Interviewer: The target is a DUF3887 domain-containing protein from Rothia.

Target sequence: MKKNPSELDSITNAHQQVLDASAQLEEAVRRARQSGVTWQQIGDAMGVSKQAASQRFQQASLKLTDKSLDSITKEIEQITDSFFTALDREDISTLHSLMTYMTARQLSQRKILSIWHQTKEACGDFIEISNSRIEHNGTTFVYTYRLRHQWGEPVGQILFNMRQQITGWVIFLDDSAELPW

Starting minibinder: MRRYRVEVEVAEGGYIFLDVYEDGKLVAVLIAPDPEALELLLEAGRSSLMRSLRRWYERNREWLEREVEEKRRRR

Designer: Every structure and binding effect discussed here is a computed prediction, not a measurement.

Interviewer: Do the binder mutations F17N, L30R and L40F compromise binding relative to the start?

Designer: Yes, predicted binding is far worse. The binder's Phe17 rests against target Gln106 and Lys111, which the smaller Asn hardly reaches, and binder Tyr15 loses its hydrogen bonds to target Thr103. Arg30 gains a hydrogen bond to target Gln157 and Phe40 covers more surface, but apparently neither compensates.

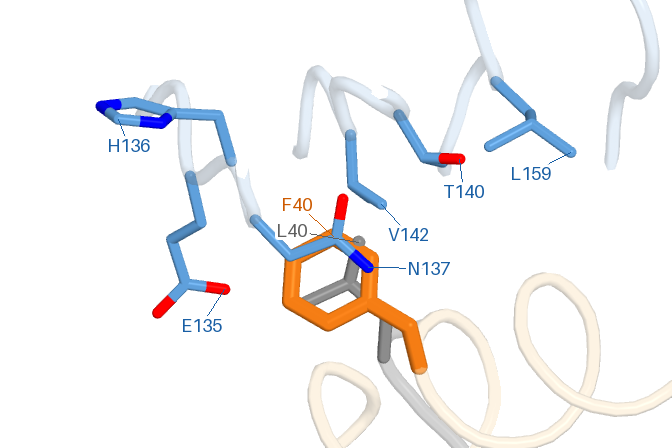
L40F near target Glu135, Asn137, Thr140 and Val142, with the old side chain gray, the new one orange and target residues blue. Here and below, any dashes link polar atoms that lie close in one sampled model; the text follows the consensus of the predictions, so the two can differ.

Interviewer: Do F17M, V27A and S48T leave affinity intact?

Designer: Yes, predicted affinity is about the same, so the starting design stays. Met17 keeps the packing of Phe, suggesting that a long nonpolar side chain can suffice. Ala27 gives up contact with target Asp174 but retains the backbone hydrogen bond to Leu173, while Thr48 loses only a glancing contact.

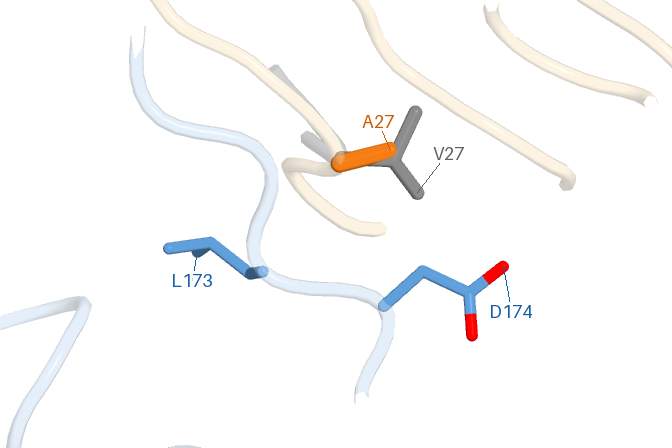
V27A beside target Leu173 and Asp174.

Interviewer: Is the mutant with Y15W, I31A and M50T going to bind worse?

Designer: Yes, far worse in the prediction. Trp15 loses the tyrosine's hydrogen bonds to target Thr103, Ala31 leaves target Leu107, and Thr50 leaves target Phe172. The binder shifts, and its residue 31 pairs with the backbone of target Thr167 instead of Trp169.

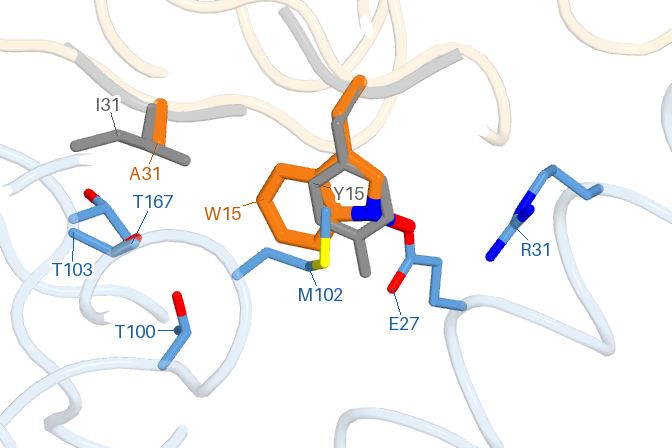
Y15W and I31A near target Met102, Thr103 and Thr167, with the old binder laid onto the new pose.

Interviewer: Compared with the best design so far, do Y15R and M50F improve binding?

Designer: No, predicted binding declines steeply. Binder Tyr15 originally lies against target Met102, Thr103 and Gln106, and binder Met50 against target Phe172. This mutant cannot be placed reliably, so there are no new contacts to interpret.

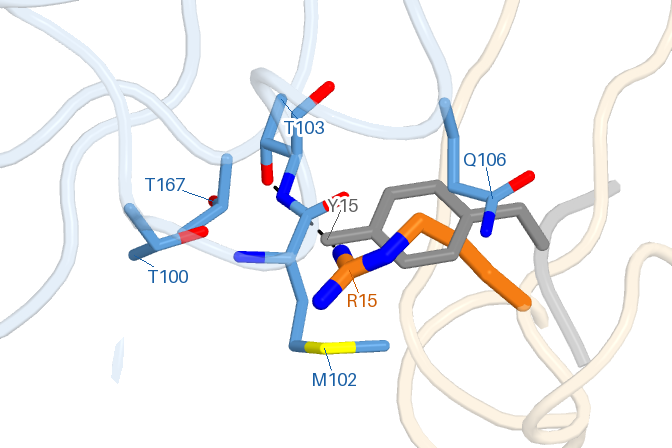
Y15R with target Met102, Thr103 and Gln106.

Interviewer: Suppose someone swaps in L26M, E36W and R51Q. Is that an upgrade?

Designer: No, it is predicted to be a wash, and is not kept. Trp36 and Gln51 give up salt bridges to target Arg33 and Glu178, while Met26 adds contact with target Gln118. Those bridges may be dispensable, or offset by gains that include a new one between binder Glu9 and target Lys111.

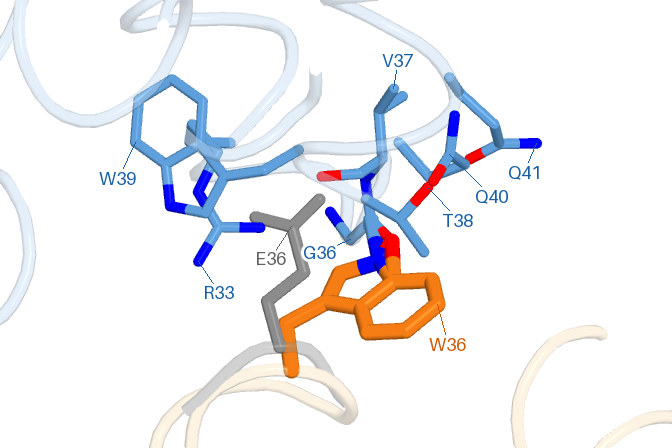
E36W near target Arg33, Thr38, Trp39 and Gln40.

Interviewer: In what direction, if any, do E12S, S47P and Y57S move binding?

Designer: Sharply downward, as modelled. Ser12 still hydrogen-bonds to target Gln106, and binder Tyr57 has little contact to lose. Pro47 drops the serine's contact with target Glu178 and may constrain the binder's loop, though the contacts hardly explain so large a fall.

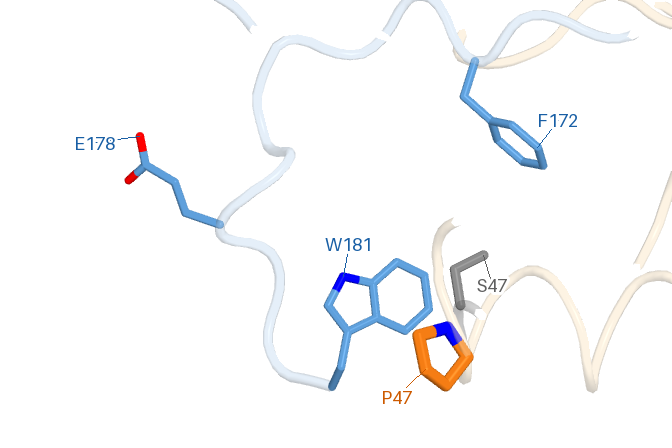
S47P with target Phe172, Glu178 and Trp181.

Interviewer: Do V29S and E43Q compromise binding?

Designer: No, they bring a predicted improvement, and this becomes the best design so far. Like Val, Ser29 touches target Ile115 and pairs with the backbone of Ile171, while Gln43 only brushes target Gln157. The gain may come from new packing nearby, where binder Leu26, Ile31 and Leu41 reach target Gln118, Gly168 and Trp169, respectively.

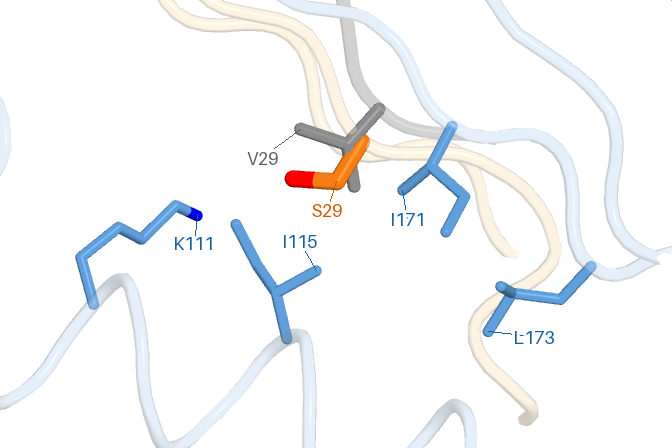
V29S among target Lys111, Ile115, Ile171 and Leu173.

Interviewer: On that new background, do L30F, A44P and R75Q leave affinity unchanged?

Designer: No, predicted affinity increases, and all three carry forward. Phe30 keeps the leucine's contact with target Val170 and also reaches Phe172, plausibly a better fit for that hydrophobic strand. With proline, binder position 44 trades target Gln157 for Leu179 and Pro180, and nearby binder Ser47 gains hydrogen bonds to the target backbone at Ser176 and Ala177. Position 75 makes no lasting contact either way, but no single mutation can take the credit.

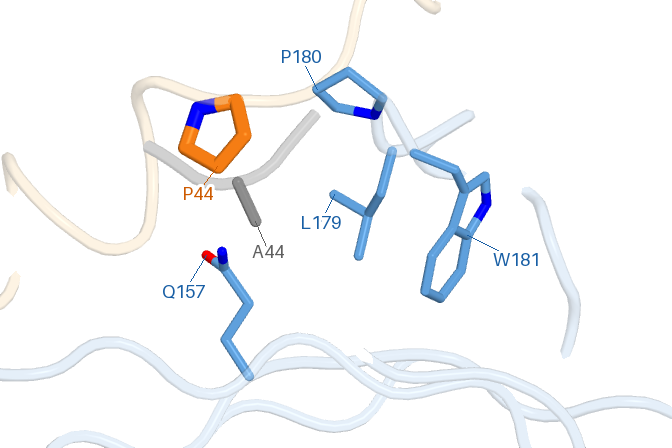
A44P near target Gln157, Leu179 and Pro180.

Interviewer: Is the mutant with E12A and A37P going to bind worse?

Designer: Yes, it is expected to be worse. Ala12 loses the glutamate's salt bridge to target Arg105 and its backbone hydrogen bond to Gln106. Pro37, like Ala, only grazes target Leu159, but it may disturb the binder's helix, where neighbouring Glu36 loses its bridge to target Arg33.

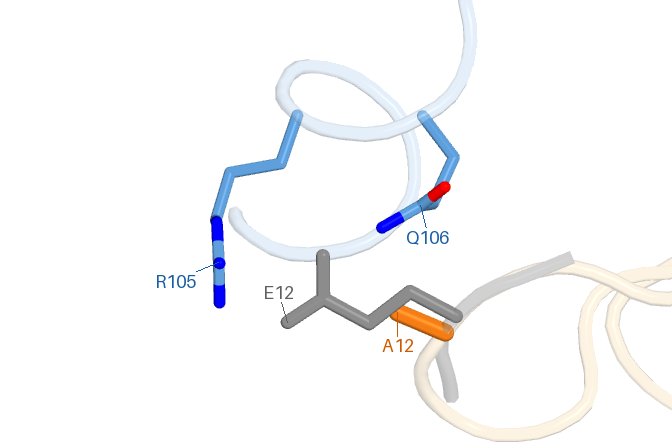
E12A beside target Arg105 and Gln106.

Interviewer: Against the best design so far, do G45D and R72S improve binding?

Designer: No, computed binding declines greatly. Both original residues only skim the target, and neither replacement holds a contact. Yet the binder shifts, parting its Leu40 from target Val142 and its Pro44 from target Leu179. Perhaps the loop needs glycine's backbone freedom.

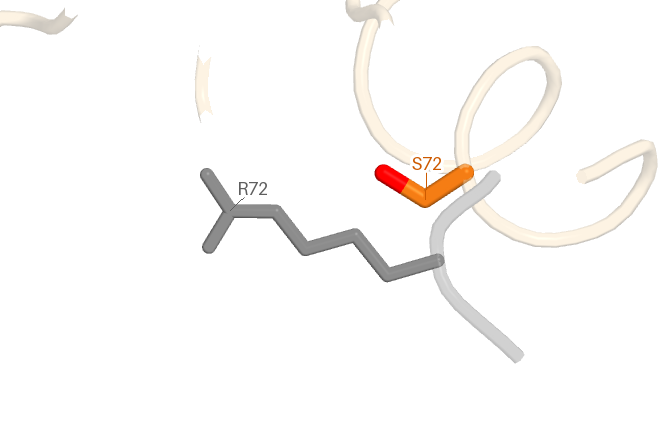
R72S, with the old binder laid onto the new pose and no target residue near enough to draw.

Interviewer: Would swapping in Y15W, L40I and M50A be an upgrade?

Designer: No, a large predicted downgrade. Trp15 preserves the tyrosine's packing but not its hydrogen bonds. Ile40 scarcely meets the patch around target Val142 and Leu159 that Leu covers, and Ala50 lacks the methionine's reach to target Phe172 and Ala177. Being nonpolar seems insufficient without the matching shape.

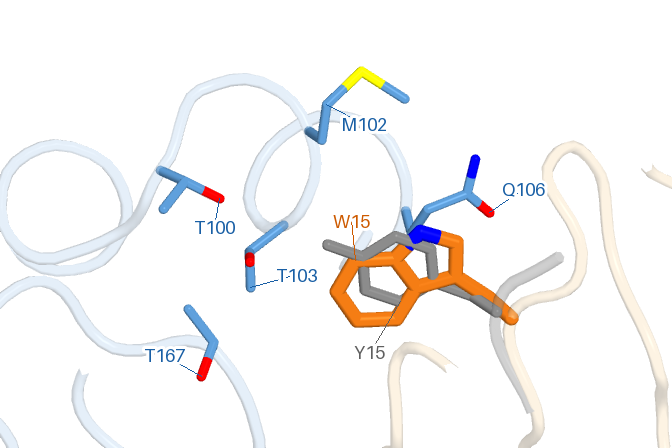
Y15W near target Met102, Thr103 and Gln106.

Interviewer: Which way, if any, do L41Y and S47A move binding?

Designer: Far downward, by prediction. Tyr41 keeps the leucine's contacts and adds target Gln157 and Trp169, but Ala47 has no hydroxyl to bond with the target backbone at Ser176 and Ala177. That loss may outweigh the gain, or the bulky ring may displace its neighbours, since binder Leu40 and Pro44 both lose some packing.

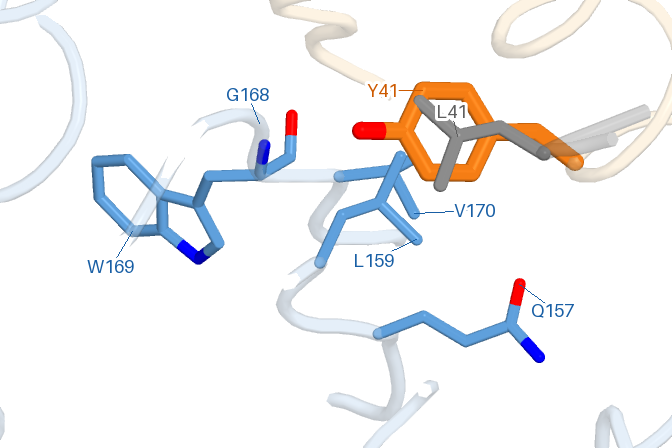
L41Y among target Gln157, Leu159, Trp169 and Val170.

Interviewer: Do D19Q, F30E and P44H compromise binding?

Designer: Yes, severely, in the model. Gln19 loses the aspartate's salt bridge to target Lys111. Glu30 puts a charge against nonpolar target Val170 and no longer reaches Phe172. His44 hydrogen-bonds to target Gln157 but abandons Leu179 and Pro180. Any of these could contribute.

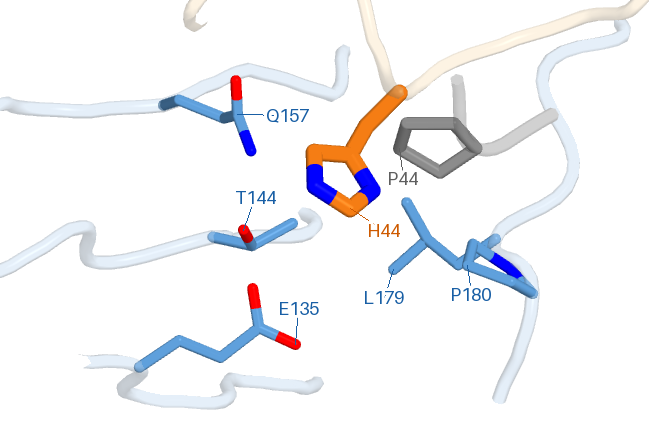
P44H near target Gln157, Leu179 and Pro180.

Interviewer: Do E12P and A28D leave affinity intact?

Designer: No, predicted affinity drops steeply, and no trustworthy arrangement of the complex emerges. Proline cannot make the salt bridge from binder Glu12 to target Arg105. Binder Ala28 sits against target Phe172, where burying an aspartate would probably be costly.

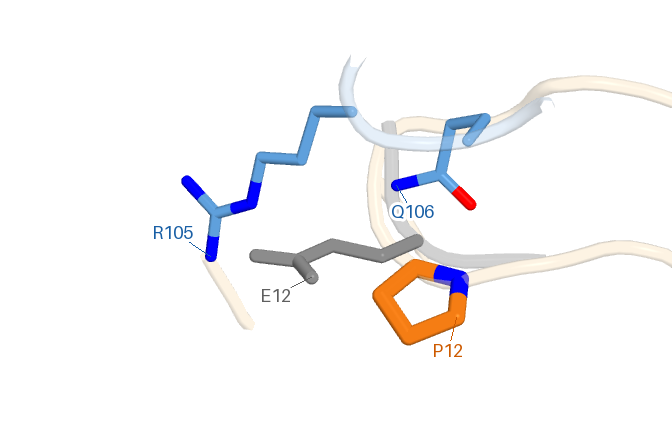
E12P beside target Arg105 and Gln106, with the mutant laid onto the earlier design's pose.

Interviewer: Is the mutant with S29L, G45R and L49T going to bind worse?

Designer: Yes, it is predicted to be worse, despite new contacts. Leu29 adds packing against target Ile171, Arg45 reaches target Gln157, Phe172 and Glu178, and Thr49 exchanges target Ser176 for a hydrogen bond to Asp174. However, binder Glu36, Leu40 and Pro44 lose the same contacts as in the G45D mutant, again hinting that glycine suits this loop.

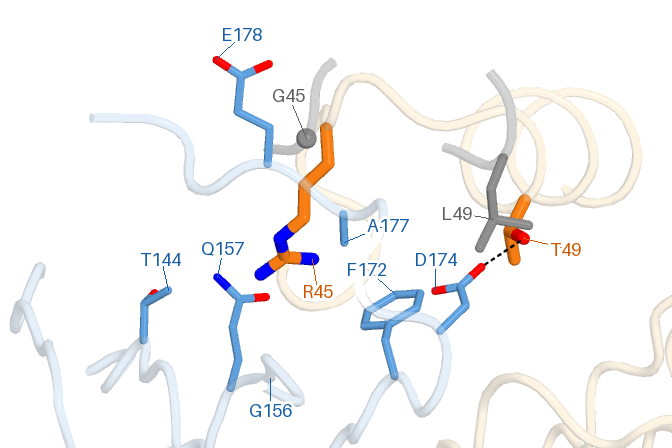
G45R and L49T near target Gln157, Phe172, Asp174 and Glu178.

Interviewer: Which design is best overall?

Designer: The one carrying V29S, L30F, E43Q, A44P and R75Q. It is predicted to bind far better than the start, with a confidently modelled interface.

Its sequence: MRRYRVEVEVAEGGYIFLDVYEDGKLVASFIAPDPEALELLLQPGRSSLMRSLRRWYERNREWLEREVEEKRRRQ

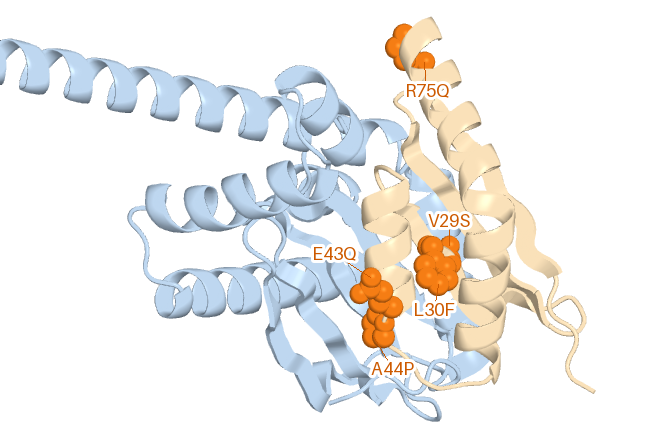
The whole final complex, with the target pale blue, the binder pale orange and side chains that differ from the start as orange spheres.

Interviewer: What does this target want from a binder?

Designer: The predictions favor a binder strand whose positions 27, 29 and 31 pair with the target backbone at Leu173, Ile171 and Trp169. Small side chains are tolerated at 27 and 29, while Ile31 also covers target Leu107. Binder Ala28, Phe30, Leu49 and Met50 form a nonpolar cluster around target Phe172, and binder Leu40 and Leu41 cover the patch around target Leu159.

Around that core, they favor Tyr15 for its hydrogen bonds to target Thr103, Phe or Met at 17, and acidic residues at 12 and 19 facing target Arg105 and Lys111. In the binder's loop, they favor Pro44, Gly45 and Ser47 along the target stretch from Ser176 to Pro180.

They argue against charges at binder positions 28, 30 and 45, against shrinking 31 or 50, and against replacing Tyr15, Leu40 or Ser47. Because every mutant combines several mutations, each of these preferences remains an inference.